A protein surface that mixes charged and oily side chains poses an awkward chemical problem: a binder has to cover the oily parts without stranding the neighbouring charges away from water. The site here, on a protein from Ascomycota containing the C-terminal domain of large ribosomal subunit protein bL12, is such a surface, with lysines and acidic residues scattered among leucines.

The target sequence: MSFAAPSSGPSSSSAAAPPPAEEEEAAPAPAAKTLFTLKLESFEATSKPKIIKEVKSMLGLSLVDSKKFAESAPKVLREGVPKEEAEKMVKTFEALGGKVSME

The starting binder, an antibody Fv: VH: EVQLVQSGAEVKKPGASVKVSCKASGYTFTHYAHHWVRQAPGQGLEWIGGIYVGPRIIRYRQKFQGRVTMTADTSTSTVYMELSSLRSEDTAVYYCARLNYKDSDDDDDDDGPVWGQGTLVTVSS VL: DVQVTQSPSSLSASVGDRVTITCRSSQSIDDDLGIKDLSWYLHKPGKAPQLLIYEVSNRASGVPDRFSGSGSGTDFTLTISSLQPEDFATYYCMQDLSTRITFGQGTKVEIK

Backbone model:
Amino acid sequence: MSFAAPSSGPSSSSAAAPPPAEEEEAAPAPAAKTLFTLKLESFEATSKPKIIKEVKSMLGLSLVDSKKFAESAPKVLREGVPKEEAEKMVKTFEALGGKVSME
Amino acid sequence: EVQLVQSGAEVKKPGASVKVSCKASGYTFTHYAHHWVRQAPGQGLEWIGGIYVGPRIIRYRQKFQGRVTMTADTSTSTVYMELSSLRSEDTAVYYCARLNYKDSDDDDDDDGPVWGQGTLVTVSS
Amino acid sequence: DVQVTQSPSSLSASVGDRVTITCRSSQSIDDDLGIKDLSWYLHKPGKAPQLLIYEVSNRASGVPDRFSGSGSGTDFTLTISSLQPEDFATYYCMQDLSTRITFGQGTKVEIK
């Protein structure tokens, strides 16, 4: 499945020497990323209880599994997250002393 | 609408296996854990196991270890529970459930627990 | 595994009575993290279980004020301050402290 194939693009710069193409001459632009993968990268040691609590809430895990999850960082939190929600989640973890990447 | 819809009732002989399906709709399937809980006649609720789809974690109650298999199909948003080597005491109503508790502080949606309608499995000779 | 044990197994009460059900866990609920994952459910025949109380003392949405939960450590209580006719049901505590969920054995509340 290719995600880099949209053929949209404005073109106001036609080449003068060759006849201008009637079609859009722009190279395919990379598709805008709409869904992100969030990964818990690390966290401050003093923030560990707060990070575990947030992981438990977010993933619905038991307490023991949430502790194991946090201690296994770097580890993927969620896949397929819309940009706006992903940014909120990053901010939430950063406020708690955690580092989350969006990819 | 948020719901869990289970497959229909089953009648099985001792020693057979049963596979119950549970289709989720109205929410992002991979963001929640899904659990199986049963109730035998005259008995209480008994947790069988859970599948945490996002982190890909599966947990079974110890007494079912070796007889139960849970799987999830993300393309159809469906969880399955298969129970093998059936005995008469496995006769019960089997529920699938989303038991996750949401953060309700900022989001007043109705993301409390969701239960399927139940599937009666009868094991008899 | 963490076990939870309810008391009593059944009780008879009249409308208007104060009803108290206890749940004891085999392992302390971890207060160091501020996580007290002990819930109470109501279950009637032919219906799905209904969440009443989560995290020891928080009423779920739509649950009447007569239901309250309390407790810490290993001992937890569900209280119905004034029993109503619709409250005849079996009540379960549930813990999600360990890697495996456990329900109590249930407390059947019957009309006197």

All structures and binding effects described here come from computation, and none has been observed experimentally. Binder residues carry H: for the heavy chain or L: for the light chain, while target residues have no prefix. Numbering is sequential along each chain.

At the start, H:H31 rests against R78, H:Y52 covers G60 and L61, and H:R59 pairs with D65. The light chain meets helical residues from P49 to K56 and the stretch from S62 to D65. Each variant is compared with the template, the best design so far.

## H:Y101L

Replacing this CDR-H3 tyrosine with leucine leaves predicted binding about the same. Neither residue holds a steady contact with the target, which probably explains the indifference.

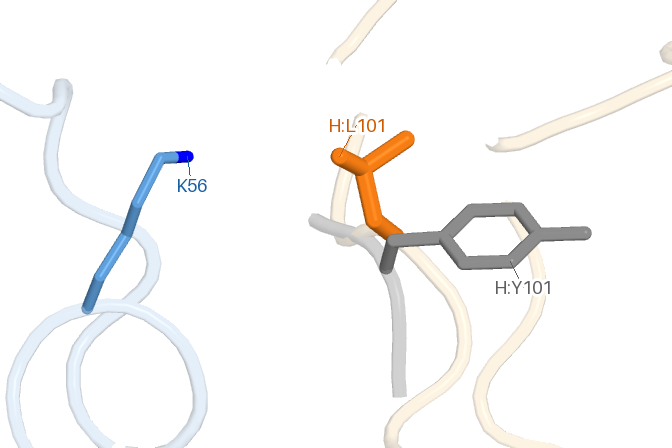
H:Y101L is shown near K56, with the old side chain gray, the new one orange and the target blue. Dashes in these pictures mark polar contacts in a single prediction; the text follows the consensus of the predictions, so the two can differ.

## L:D96R

This charge reversal in CDR-L3 scores far below the template. The aspartate sits against S62, whereas the arginine variant cannot be placed reliably on the target. A long, positive side chain may be unwelcome so near K56.

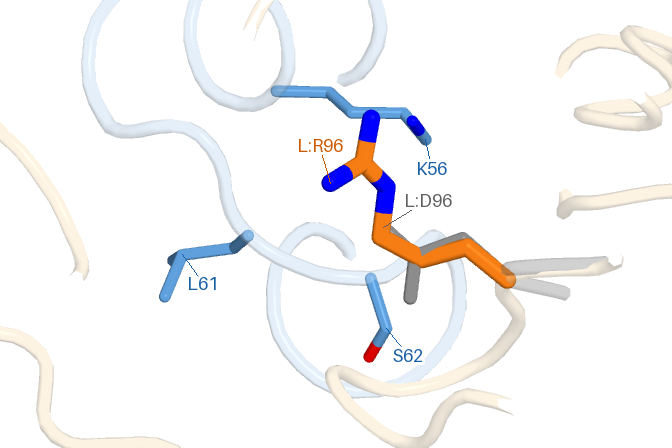
L:D96R is overlaid on the earlier pose beside K56, L61 and S62.

## H:Y52N

Asparagine at this CDR-H2 position scores about level with tyrosine. The binder shifts, exchanging packing against G60 and L61 for hydrogen bonds to the backbone of L59 and G60. Gain and loss appear to cancel.

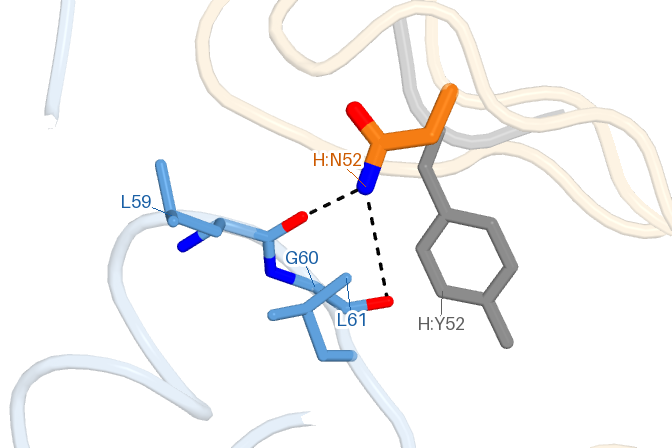
H:Y52N appears with L59, G60 and L61, the old binder overlaid on the new pose.

## L:G34D

Adding an aspartate to CDR-L1 makes little difference to predicted binding. The glycine only grazes K53, and the aspartate finds no lasting partner. Having a lysine in the neighbourhood does not guarantee a salt bridge.

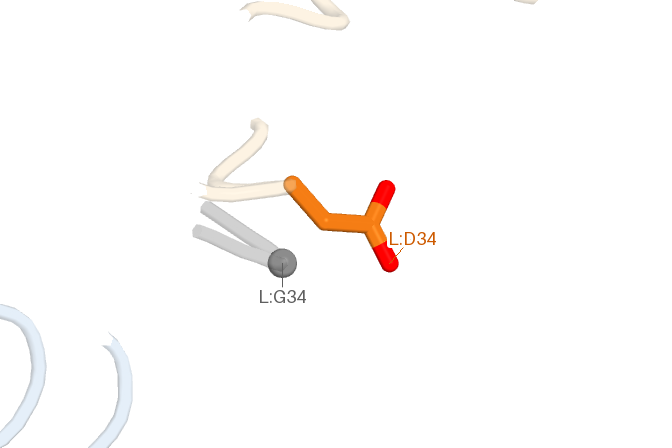
L:G34D is shown with the old binder overlaid on the new pose.

## H:H31P

With proline in CDR-H1, the variant is predicted to bind worse. Proline keeps the packing against R78 and adds a backbone hydrogen bond to it, while L:D31 pairs with K67 in a shifted pose. These contacts do not explain the decline.

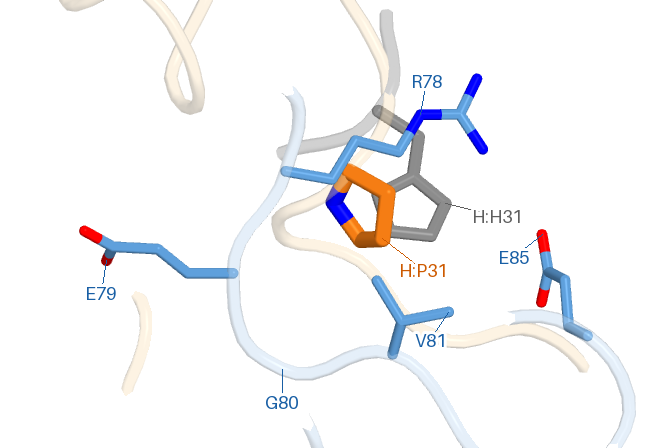
H:H31P is shown with R78, E79, G80, V81 and E85.

## H:Y101P

Proline in CDR-H3 scores on a par with the template. Like tyrosine and leucine, it makes no persistent target contact, and the loop seems to tolerate its restricted backbone.

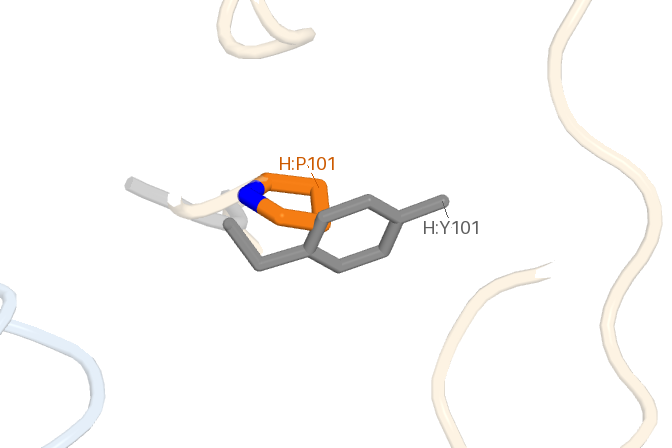
H:Y101P is shown in close-up.

## H:Y52H

Histidine in place of the CDR-H2 tyrosine is predicted to bind better, and this variant becomes the template. It hydrogen-bonds to the L59 backbone while packing against L59 and L61. Tyrosine offers only packing and asparagine only hydrogen bonds, so doing both may be the advantage.

The binder also moves: H:H31 bonds to the E79 backbone, H:I57 meets D65 as L:T99 leaves it, and L:D96 forms a salt bridge with K56.

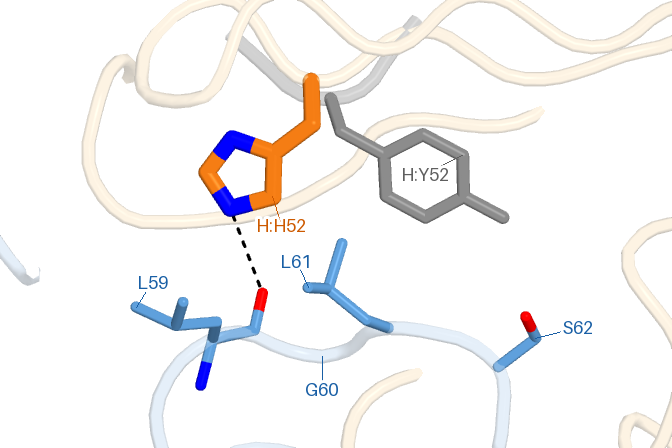
H:Y52H is shown beside L59, G60, L61 and S62.

## H:R59K

This conservative CDR-H2 replacement scores below the template. Lysine preserves the salt bridge to D65, but the pose changes. Despite some new light-chain contacts, H:H52 loses its packing against L59 and L:D96 its bridge to K56. Arginine's reach and shape may matter along with its charge.

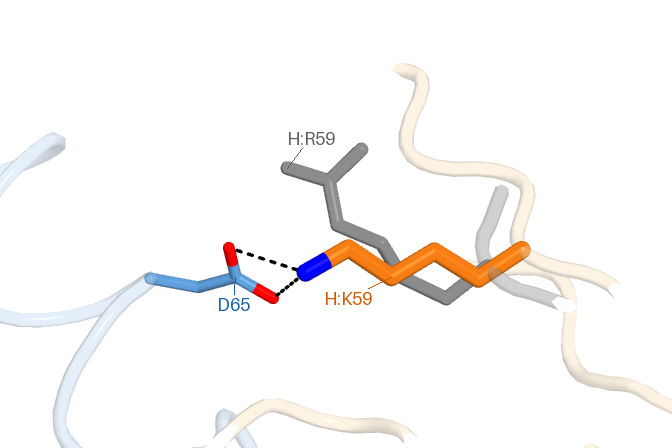
H:R59K is shown with D65.

## H:P55V

Valine in place of this CDR-H2 proline scores above the template and is carried forward. Proline touches F69, while valine reaches both F69 and L61, and H:A33 gains a backbone-to-backbone hydrogen bond with L59. A branched hydrocarbon on a freer backbone plausibly settles better into this oily patch.

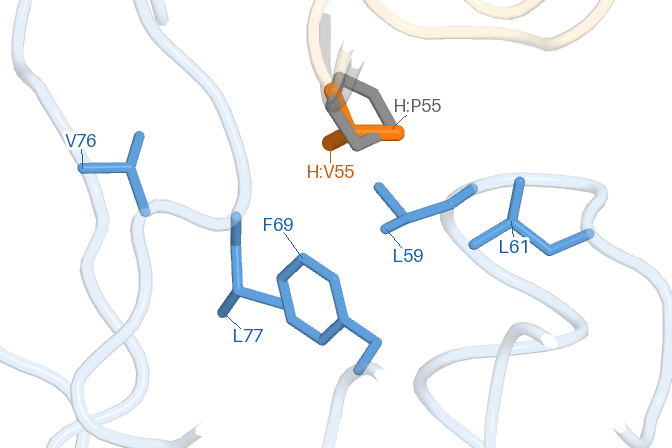
H:P55V appears among L59, L61, F69, V76 and L77.

## L:D37S

Serine at this CDR-L1 position is predicted to bind better and joins the template. The aspartate's packing and salt bridge with K56 disappear, and serine only brushes K56 and L63. Elsewhere, L:L97 gains a backbone hydrogen bond with L63 and L:T99 returns to D65, though H:N100 leaves G60. With L:D96 already paired to K56, a second carboxylate may cost more to bury than it repays.

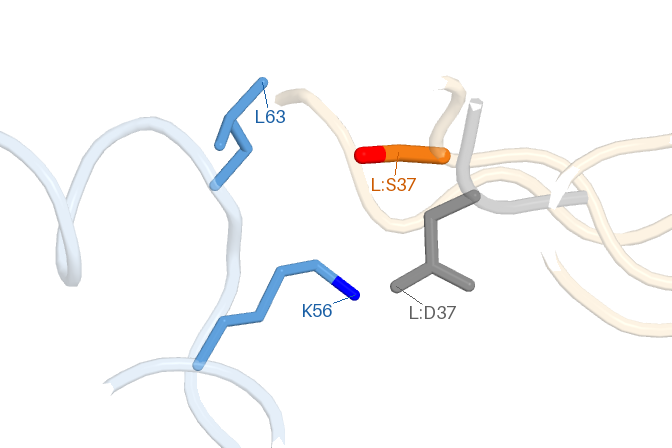
L:D37S is shown beside K56 and L63.

## L:S37W

Tryptophan at the same position scores below serine. It lies against K53, K56 and L63, but L:I35 loses its hold on I52 and L63. The large ring seems to make contacts at its neighbour's expense.

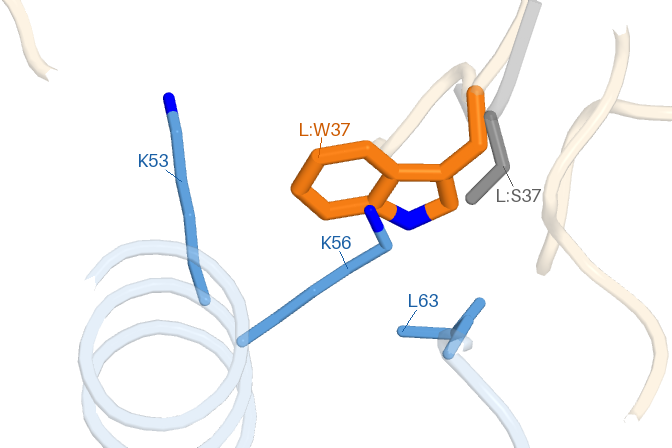
L:S37W is shown with K53, K56 and L63.

## H:V55D

The variant with aspartate at this CDR-H2 position is predicted to bind worse. Contact with F69 survives, but H:H31 parts from V81 and H:I57 from D65. A charge is probably a poor match for these hydrophobic surroundings.

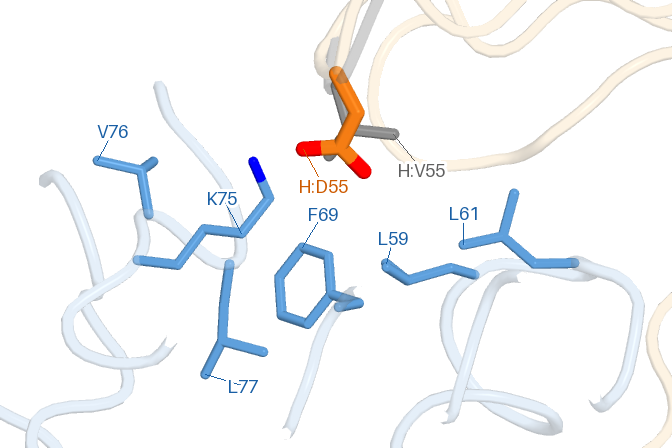
H:V55D appears among L59, L61, F69, K75, V76 and L77.

## L:T99D

This CDR-L3 replacement scores about the same as the template. Threonine's packing against V64 and D65 gives way to a negative charge near D65. The contacts do not reveal why the expected repulsion costs so little.

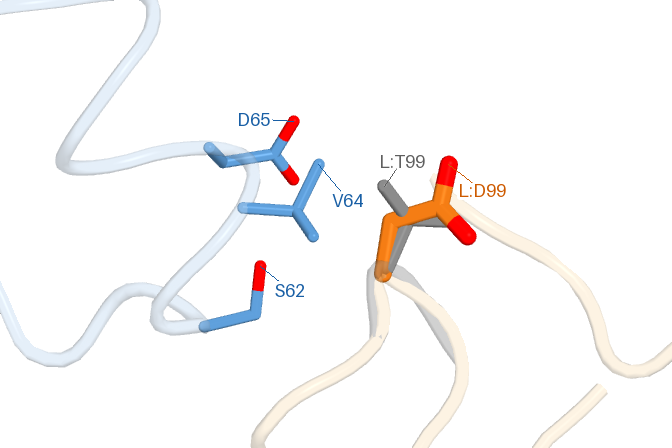
L:T99D is shown near S62, V64 and D65.

## L:I35T

Threonine in CDR-L1 leaves predicted binding essentially unchanged. Isoleucine touches I52, K53 and L63, while threonine keeps only L63. Nearby, L:L33 trades P49 for L63, which may partly compensate.

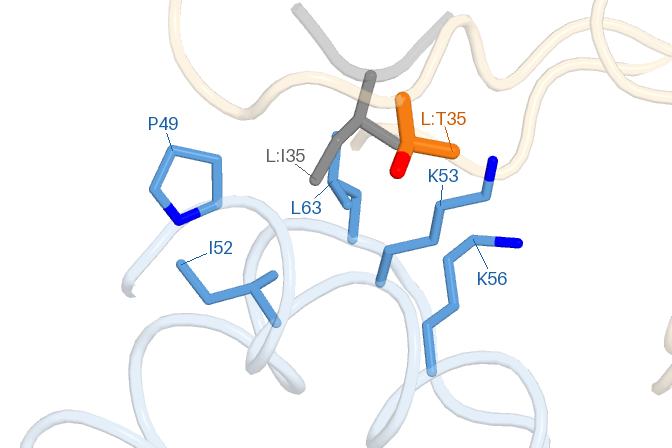
L:I35T appears with P49, I52, K53, K56 and L63.

## L:D31T

Removing this CDR-L1 charge gives a variant that scores level with the template. Both side chains merely skim L63, suggesting a peripheral position.

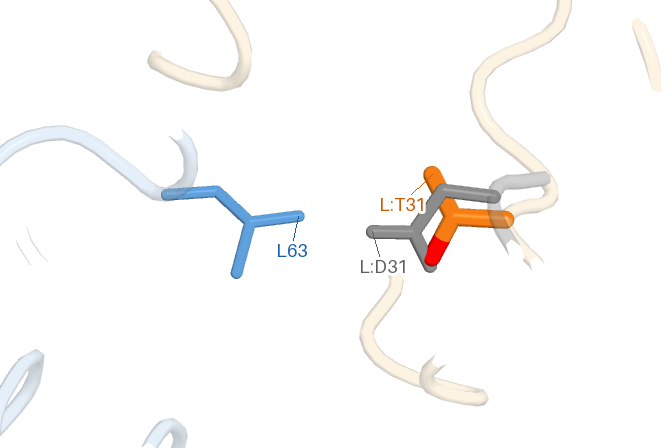
L:D31T is shown beside L63.

## L:D31P

Proline here also scores about even. It makes fuller contact with L63 than aspartate does, but the added packing brings no clear predicted benefit.

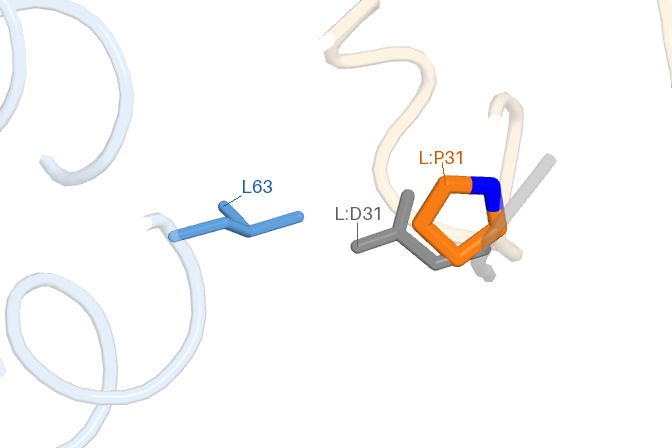
L:D31P is shown beside L63.

## L:L97F

Phenylalanine in CDR-L3 is predicted to bind about as well as leucine. Both rest against L63 and form backbone hydrogen bonds with L63 and V64, which need no particular side chain. New salt bridges from L:D31 and L:D32 to K67 do not tip the balance.

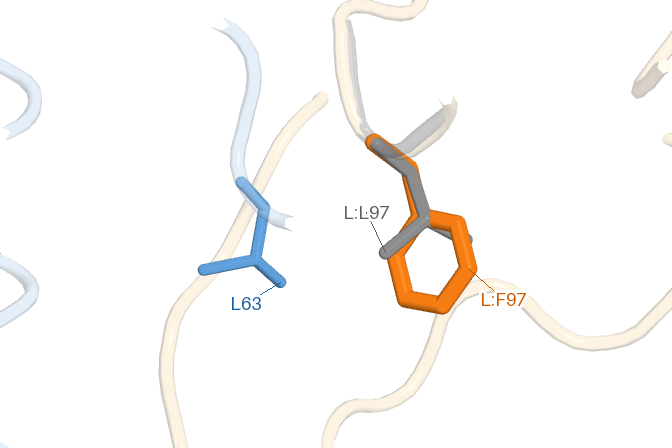
L:L97F is shown with L63.

## H:H31L

Leucine in CDR-H1 scores far below the template. It retains contact with R78 but loses histidine's packing against V81 and its hydrogen bond to the E79 backbone. Since proline also fares worse here, the flat, polar ring appears hard to replace.

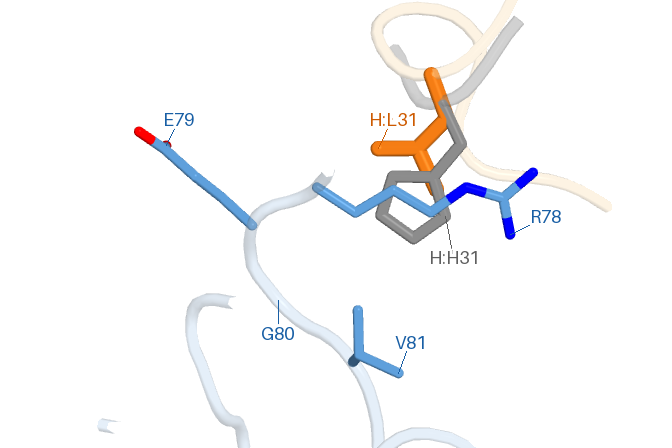
H:H31L is shown with R78, E79, G80 and V81.

## What the target wants

The best design carries H:Y52H, H:P55V and L:D37S, and is predicted to bind far better than the start.

Its sequence: VH: EVQLVQSGAEVKKPGASVKVSCKASGYTFTHYAHHWVRQAPGQGLEWIGGIHVGVRIIRYRQKFQGRVTMTADTSTSTVYMELSSLRSEDTAVYYCARLNYKDSDDDDDDDGPVWGQGTLVTVSS VL: DVQVTQSPSSLSASVGDRVTITCRSSQSIDDDLGIKSLSWYLHKPGKAPQLLIYEVSNRASGVPDRFSGSGSGTDFTLTISSLQPEDFATYYCMQDLSTRITFGQGTKVEIK

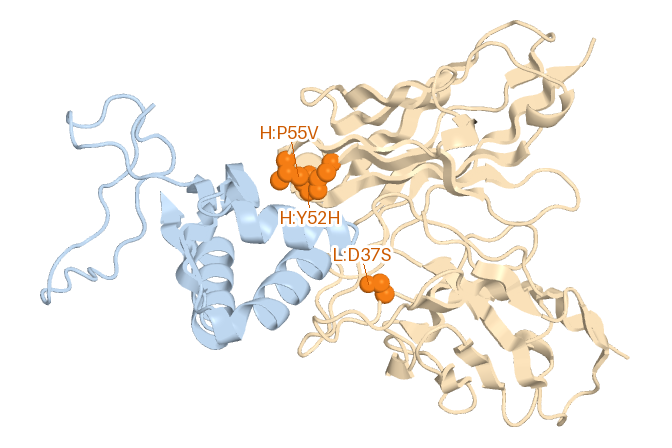
The final complex shows the target in pale blue and the binder in pale orange, with the replaced side chains as orange spheres.

The predictions favor a binder that engages the target's exposed backbone from S57 to V64. H:N100 bonds to S57, H:A33 and H:H52 to L59, L:D96 to L63, and L:L97 to L63 and V64. Histidine, able to pack and hydrogen-bond at once, is the preferred residue among those tried at H:52 and at H:31, which faces the strand from R78 to V81. Valine at H:55 suits the hydrophobic patch around F69.

Charge is favored in specific places: arginine at H:59 for D65 and aspartate at L:96 for K56, with a small, neutral residue at L:37. The final model also pairs H:K102 with E54 and L:E55 with K53, though no variant tests them. H:101, L:31, L:34, L:35, L:97 and L:99 tolerate the replacements tried.

The predictions argue most strongly against arginine at L:96 and leucine at H:31. They also disfavor proline at H:31, lysine at H:59, an acid at H:55 and bulk at L:37. An added contact is best judged by what happens to the rest of the interface.